Interviewer: Which surface of the target does this binder cover?

Designer: A mostly helical patch, with neighbouring loops and the end of the chain, on a barrier-to-autointegration factor-like protein from Protostomia. The structures and outcomes here are all computed, not measured.

Interviewer: The target sequence is: MSTTSQKRRNFVSEPMGNKHVSTLPGIGEALGERLERRGYDKASKLLGEFLVHNKDKTLFTETLQKNCGANRKQASDCYDALKDWSDAFL

The starting 91-residue minibinder is: SEEERNASIKEVLKNFNPKQIAGILVHQVSKDPEVVKIVKEDDEDEAVEKAWDYLKGKSYFQIILERFGGDEEKLREVLRTALRMLRKKLQ

Predicted starting complex, target first:
């Protein structure tokens, strides 16, 4: 099992494709299942939310906490990965 | 490379709704010093037209236009929204 730092490096090093939402740093199996029930089965769907919020960290992390119960650290890790990915690929 | 970025943009746009497509546009223009300058120096109507003239030469802008089926009126509305969001963030 990769660490969060390794998970982040793995995620940001390649195209997002159809990767499951749980490949995002901070999003494990439990949070991923909750996100799936809310319609966020793919990482790209959270990328969409990140962009809709104009990359506002507070708005994105609050939305993530509301939708799946992520704690502050988990939500921040997810945000940081999406930011790094978008800087690299968009 | 620009080609790799264009491919990535095309890929993520496939399943994005119009609001998310606008988000891609905001992402791109917020990194562009020329668009930031236009937003800071011009009122909304003038900023949209200056940004349009500048952006029409950018490959990512044409990719977004294609995603809207070539509908320039729609893209102008999306651009106006994106520039409002950018202006608000800069204040």
């Amino acid at each position: 099992m990769s660490t969060t730092s390794q998970k982040r490096r793995n995620f940001v090093s390649e195209p997002m494709g159809n990767k499951h939402v749980s490949t995002l740093p901070g999003i494990g199996e439990a949070l991923g299942e909750r996100l799936e029930r809310r319609g966020y089965d793919k990482a790209s769907k959270l990328l969409g939310e990140f962009l809709v919020h104009n990359k506002d960290k507070t708005l994105f992390t609050e939305t993530l906490q509301k939708n799946c119960g992520a704690n502050r650290k988990q939500a921040s890790d997810c945000y940081d990965a999406l930011k790094d990915w978008s800087d690299a690929f968009l | 490379s620009e080609e790799e970025r264009n491919a990535s943009i095309k890929e993520v746009l496939k399943n994005f709704n119009p609001k998310q497509i606008a988000g891609i546009l905001v992402h791109q223009v917020s990194k562009d010093p020329e668009v930031v300058k236009i937003v800071k120096e011009d009122d909304e109507d003038e900023a949209v037209e200056k940004a349009w003239d500048y952006l029409k030469g950018k490959s990512y802008f044409q990719i977004i236009l294609e995603r809207f089926g070539g509908d320039e009126e729609k893209l102008r509305e999306v651009l106006r929204t994106a520039l409002r969001m950018l202006r608000k963030k800069l204040q």

Evaluate valine in place of both Arg5 and Ser8, with tryptophan in place of Lys31: better binder, worse, or equivalent?

Designer: Predicted to be far worse. Originally, binder Arg5 and Lys31 hydrogen-bond to the backbone of the target's terminal Leu90, while Ser8 rests against target Phe89. This design has no reliable placement on the target. Losing those bonds may contribute, but no replacement can be singled out.

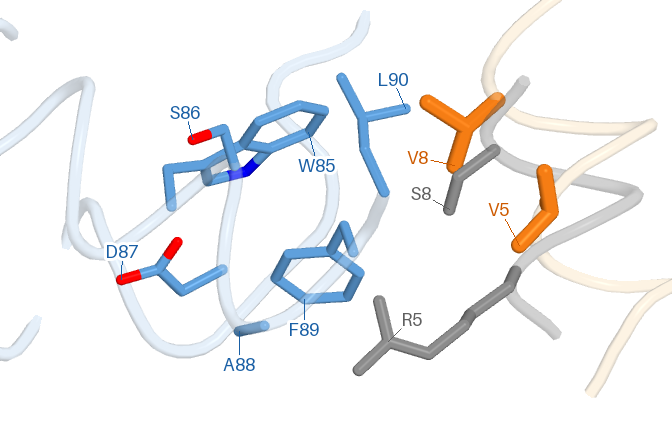
Valine in place of binder Arg5 and Ser8 near target Phe89 and Leu90, with old side chains gray, new ones orange and target residues blue. These views use one predicted model apiece and draw its polar contacts as dashes; the discussion ignores those that don't recur across predictions.

Interviewer: What do valine in place of Lys19, arginine in place of Ile24 and isoleucine in place of His27 do to affinity?

Designer: They sharply reduce predicted affinity, leaving the binding position uncertain. At the start, binder Lys19 meets target Val52, Ile24 meets target Leu51 and Leu90, and His27 hydrogen-bonds to target Lys55 and Ser86. Putting a charge against leucines is one plausible cost.

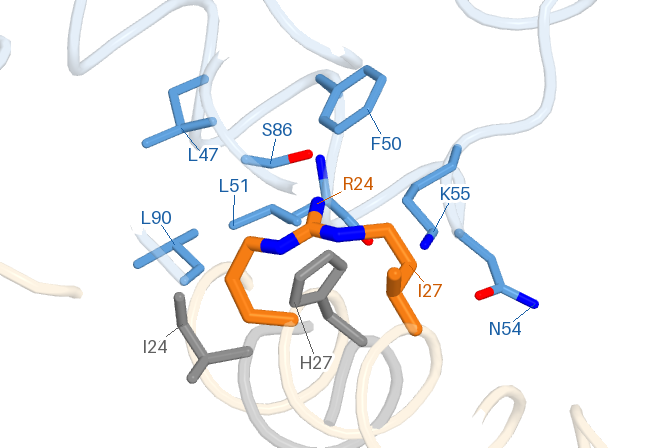
Isoleucine in place of His27 and arginine in place of Ile24, overlaid on the earlier pose near target Leu51, Lys55 and Leu90.

Interviewer: What happens with leucine in place of Ile9 and histidine in place of Gln20?

Designer: Modelled binding gets weaker. Binder Leu9 makes fuller contact with target Leu90, and His20 stays against target Gly48 and Val52 while adding a hydrogen bond to Glu49. Binder Asn15 also bonds to target Ser44. These gains don't explain the decline.

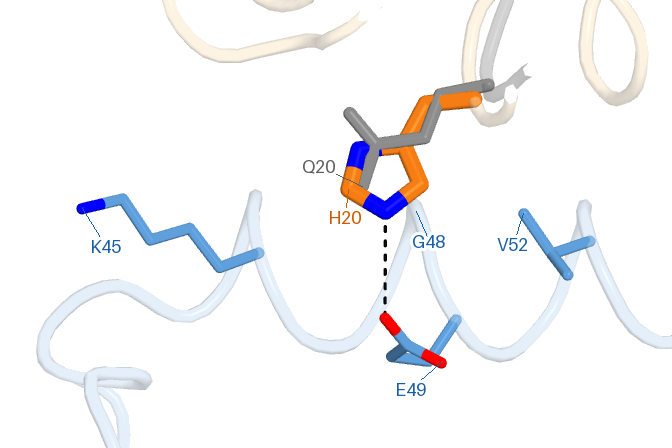
Histidine in place of Gln20, beside target Gly48, Glu49 and Val52.

Interviewer: Is a design with methionine in place of Arg5 and tryptophan in place of Phe16 likely to gain or lose affinity?

Designer: It is expected to lose a great deal. Binder Met5 still touches target Leu90 but cannot make arginine's hydrogen bonds. Trp16 keeps the contacts with target Leu47, Gly48 and Leu51 and bonds to the backbone of Ser44. However, binder His27 and Lys89 lose bonds to the target backbone, suggesting a shifted fit.

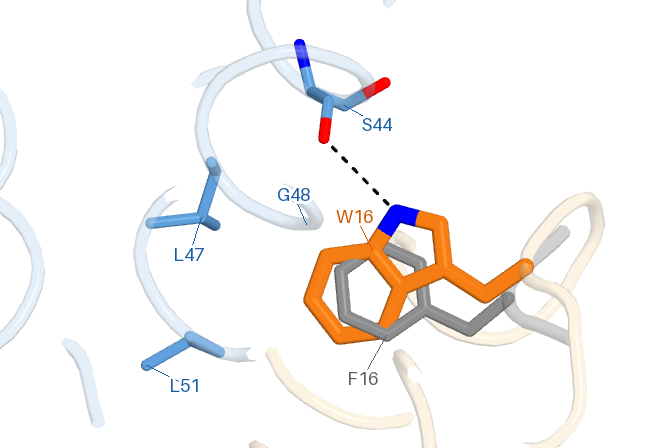
Tryptophan in place of Phe16, near target Ser44, Leu47, Gly48 and Leu51.

Interviewer: With aspartate in place of Asn15 and phenylalanine in place of His27, which way does binding move?

Designer: Upward in the predictions, making this the best design so far and the basis for further replacements. Binder Asn15 had no stable partner, whereas Asp15 forms a salt bridge with target Lys42 and a hydrogen bond with Ser44. Phe27 gives up histidine's hydrogen bonds but stays against target Lys55, Ser86 and Leu90 and also reaches Leu51. Charge pairing, nonpolar contact or both could be responsible.

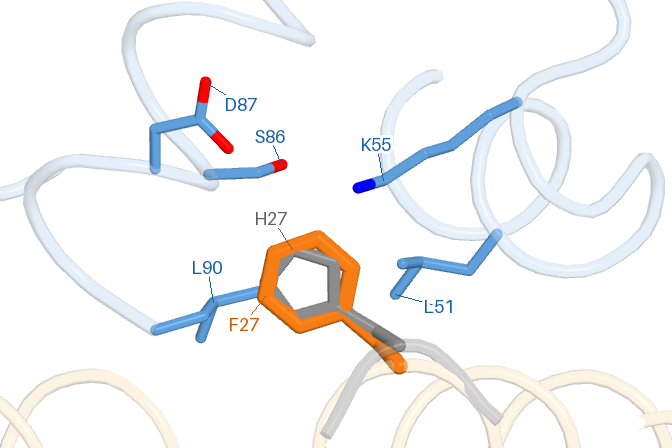
Phenylalanine in place of His27, near target Leu51, Lys55, Ser86 and Leu90.

Interviewer: Evaluate arginine in place of Val12 with tryptophan in place of Phe27: better, worse, or equivalent?

Designer: A far worse binder by prediction, with no dependable bound arrangement. Binder Val12 had rested on target Leu47, a poor partner for a charge, and tryptophan may overfill the space Phe27 occupies.

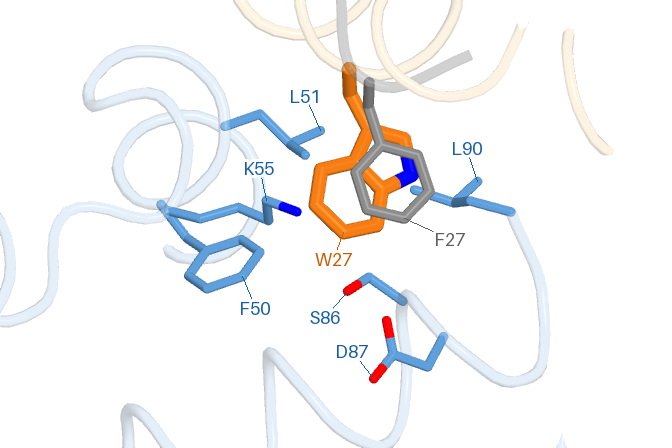
Tryptophan in place of Phe27, near target Phe50, Leu51 and Leu90.

Interviewer: What do tryptophan in place of Ser8 and histidine in place of Val12 do to affinity?

Designer: They greatly reduce computed affinity. Binder position 8 trades target Phe89 for Leu47, Trp85 and Leu90, while position 12 leaves target Leu47 for Gly17. Despite some new contacts elsewhere, binder Asp15 loses its salt bridge and Phe16 loses target Leu47. The large ring may be displacing its neighbours.

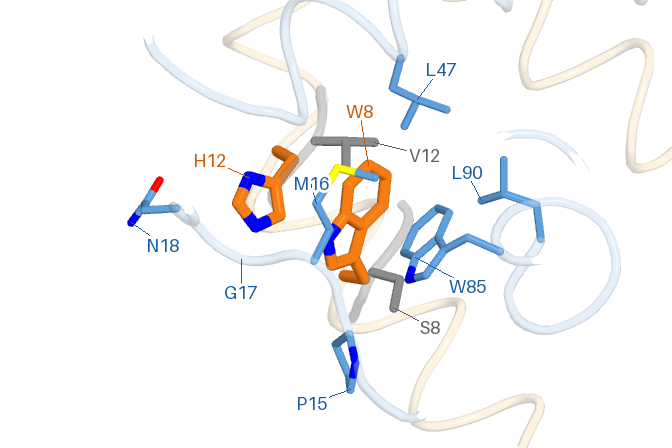
Tryptophan in place of Ser8 and histidine in place of Val12, near target Gly17, Leu47 and Trp85.

Interviewer: What happens with lysine in place of Glu4, leucine in place of Glu11 and glycine in place of Gln28?

Designer: Predicted binding gets much weaker, and the new contacts are too uncertain to read. Beforehand, binder Glu4 has no consistent partner, Glu11 touches target Gly17, and Gln28 bonds to the backbone of target Leu90. Glycine removes that side chain and may also loosen the second helix.

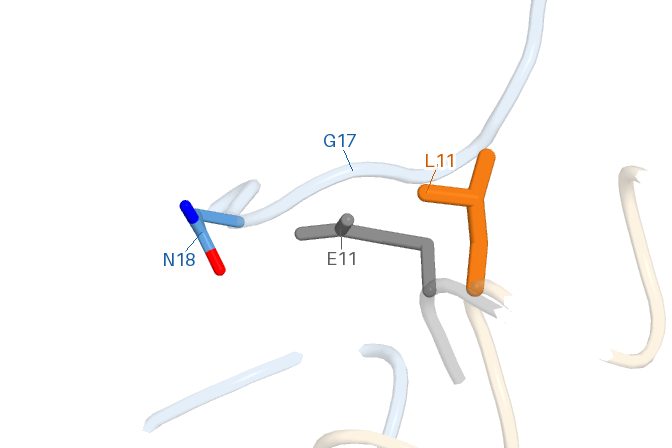
Leucine in place of Glu11, beside target Gly17 and Asn18.

Interviewer: Assess threonine in place of Phe16 with aspartate in place of Gln28: gain or loss?

Designer: A large expected loss of affinity, without a trustworthy pose. Threonine probably cannot cover target Leu47, Gly48 and Leu51 as the binder's loop phenylalanine does. Aspartate cannot donate glutamine's hydrogen bond to target Leu90, and the terminal carboxylate there may repel it.

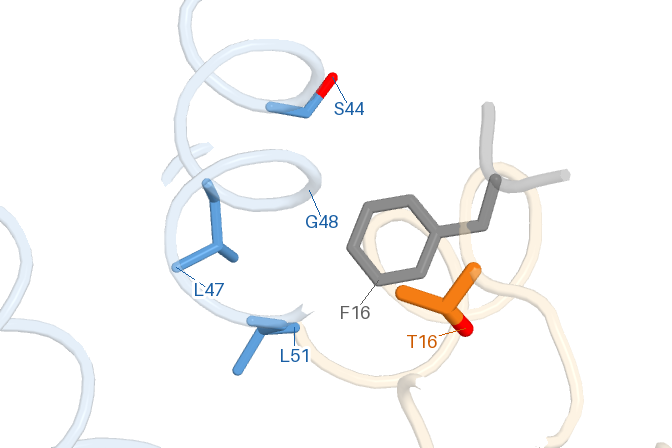
Threonine in place of Phe16, near target Leu47, Gly48 and Leu51.

Interviewer: For valine in place of Gln20 and asparagine in place of Phe27, what is the direction of any change?

Designer: Steeply downward for modelled binding. Binder Val20 keeps target Gly48 but loses Val52. Asn27 touches target Leu51 and bonds to Lys55, but abandons Ser86 and Leu90. Binder Phe16 also loses contacts. A new salt bridge from binder Lys19 to target Glu49 apparently cannot offset the poorer packing.

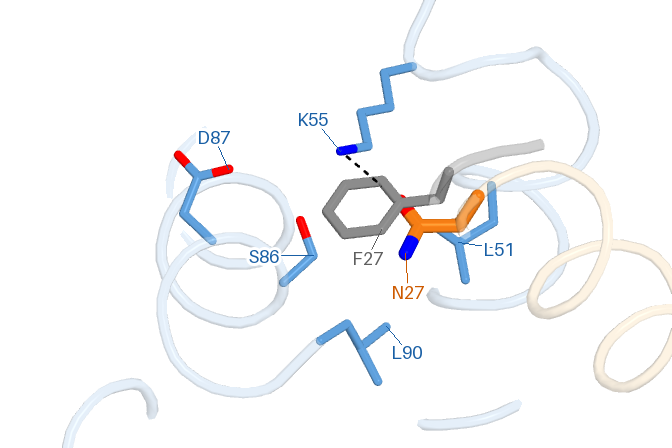
Asparagine in place of Phe27, near target Leu51, Lys55 and Leu90.

Interviewer: Evaluate leucine in place of Ile24: better, worse, or equivalent?

Designer: A better predicted binder, carried forward as the best design so far. Both side chains reach from the second helix to target Leu51 and Leu90, and binder Arg5 even loses its bond to target Asp87, so the contacts don't explain the gain. Leucine, branching farther from the backbone, may fit more comfortably or favor the helix.

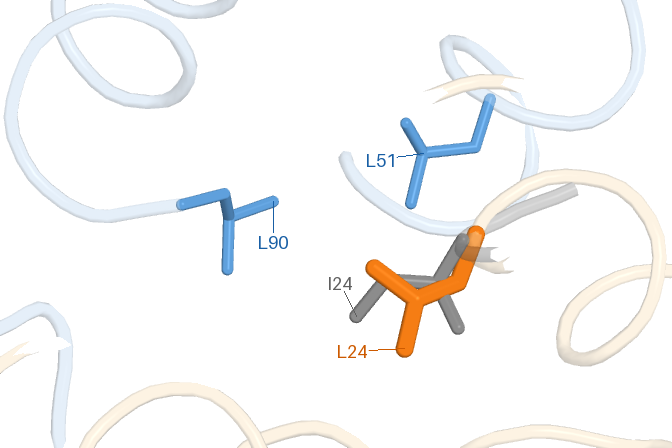
Leucine in place of Ile24, beside target Leu51 and Leu90.

Interviewer: What does tyrosine in place of Phe27 do to affinity?

Designer: It leaves predicted affinity about the same, so phenylalanine stays. The ring keeps its partners and adds hydrogen bonds to target Ser86 and Asp87. These may only repay the cost of taking the hydroxyl out of water.

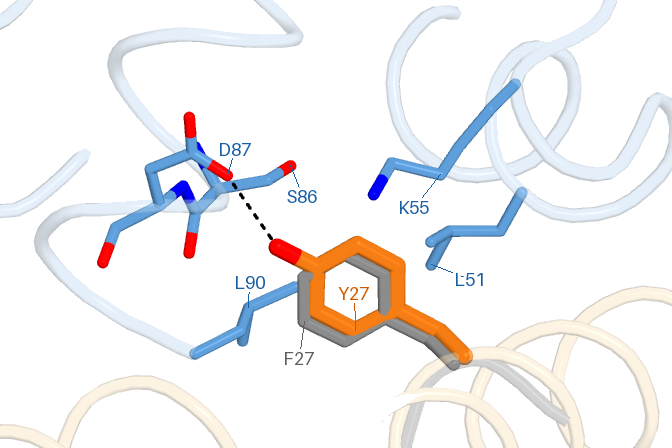
Tyrosine in place of Phe27, near target Leu51, Ser86 and Asp87.

Interviewer: What happens with leucine in place of both Arg5 and Lys19, plus valine in place of Ile9?

Designer: Computed binding is roughly unchanged, and none is kept. Binder Leu5 touches target Leu90 without arginine's hydrogen bond, Val9 only grazes it, as isoleucine did, and Leu19 retains target Val52. Binder Lys89 regains a bond to target Asn54. Neither long, charged side chain seems essential in this combination.

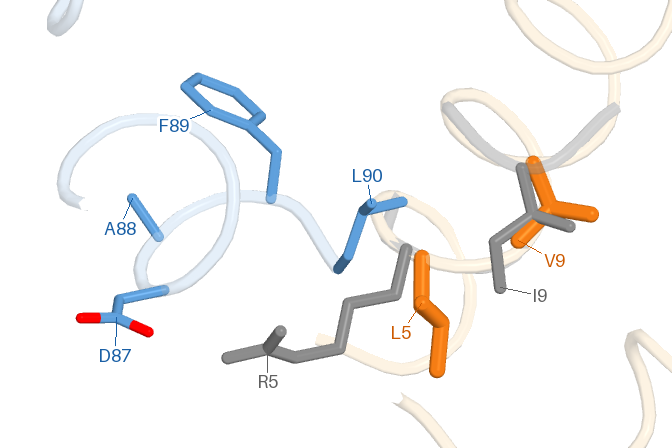
Leucine in place of Arg5 and valine in place of Ile9, near target Phe89 and Leu90.

Interviewer: Is tyrosine in place of Lys89 likely to gain or lose affinity?

Designer: Likely neither; predicted affinity holds, and lysine stays. The ring, on the binder's sixth helix, lies against target Asn54, which lysine only brushes. Covering that polar loop residue seems to add little.

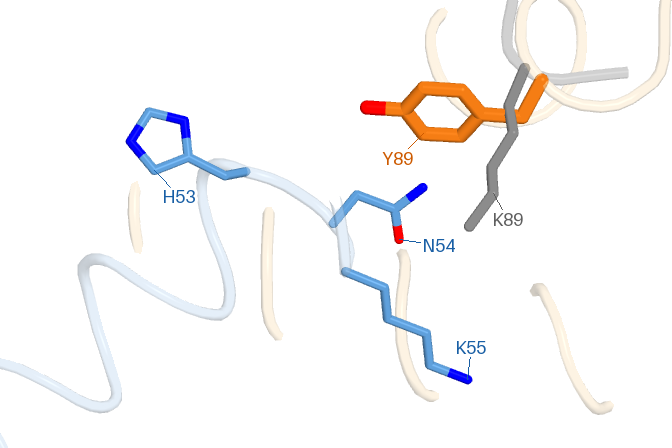
Tyrosine in place of Lys89, beside target His53, Asn54 and Lys55.

Interviewer: With alanine in place of Glu11 and methionine in place of Val12, which way does binding go?

Designer: Downward, as modelled. Binder Ala11 loses touch with target Gly17, while Met12 extends beyond target Leu47 to Trp85 and Leu90. Binder Phe16 loses its own contact with that Leu47, so methionine may crowd it, although removing glutamate could also matter.

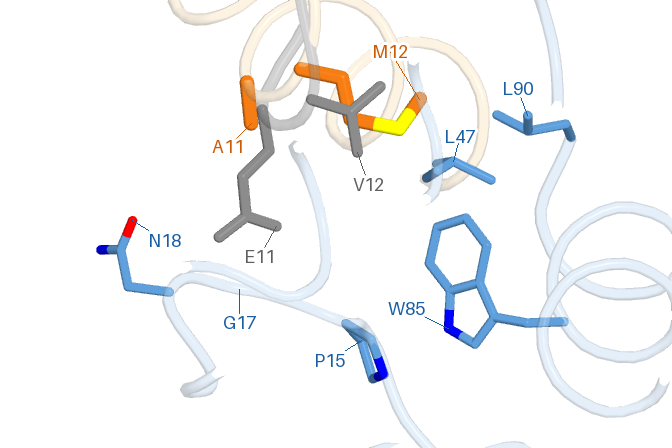
Methionine in place of Val12 and alanine in place of Glu11, near target Gly17, Leu47 and Trp85.

Interviewer: Evaluate isoleucine in place of Glu4, alanine in place of Val26 and leucine in place of Phe68.

Designer: A better binder by prediction, and all are kept. Binder Ile4 lies against target Phe89, where glutamate had no lasting contact. Position 26 still only skims target Asn54, and position 68 has no steady target partner. Binder Met85 gains a backbone hydrogen bond to target Asn54. The new nonpolar contact is a plausible cause, but its effect isn't isolated.

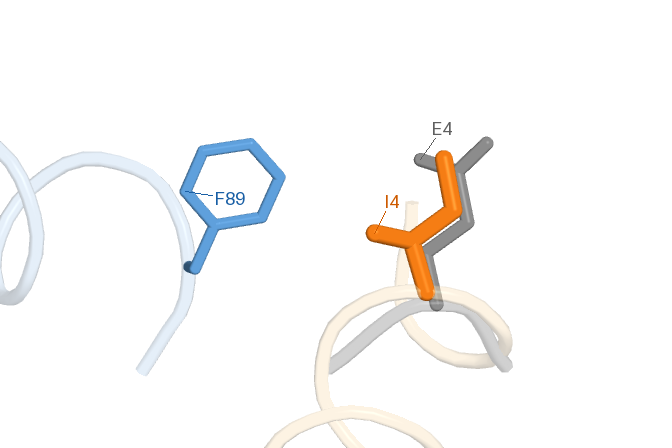
Isoleucine in place of Glu4, beside target Phe89.

Interviewer: Which design is best overall?

Designer: The one combining Ile4, Asp15, Leu24, Ala26, Phe27 and Leu68. It is predicted to bind far better than the start, with a confidently modelled interface.

Its sequence is: SEEIRNASIKEVLKDFNPKQIAGLLAFQVSKDPEVVKIVKEDDEDEAVEKAWDYLKGKSYFQIILERLGGDEEKLREVLRTALRMLRKKLQ

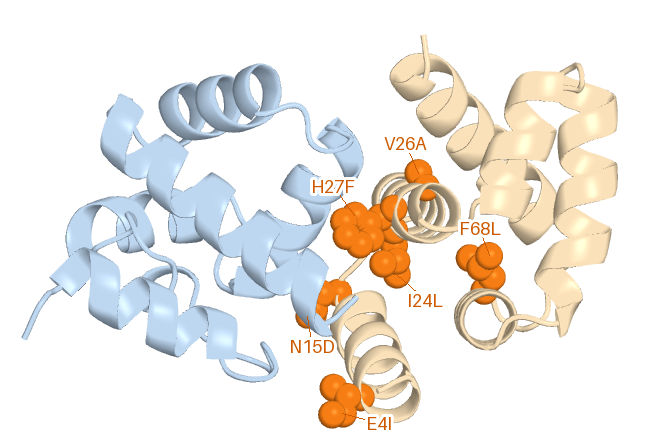
The whole final complex, with the target pale blue, the binder pale orange and side chains that differ from the start as orange spheres.

Interviewer: What does this target want from a binder?

Designer: The predictions favor well-fitted nonpolar cover over target Leu47, Gly48, Leu51 and Leu90. On the binder, that means a small valine at 12, phenylalanine at 16, leucine at 24, and phenylalanine or tyrosine at 27.

Around that core, the favored design pairs Asp15 with target Lys42 and Ser44, sets Ile4 against target Phe89, and keeps Gln20 over target Gly48 and Val52. Binder Gln28 and Lys31 donate hydrogen bonds to the target's terminal backbone.

The predictions disfavor designs with larger residues at binder positions 8 or 12, tryptophan or threonine at 16, arginine at 24, no ring at 27, or no side-chain donor at 28, though all these warnings come from combined replacements. Extra contacts alone don't ensure better predicted binding, especially when Phe16 loses its hold on target Leu47.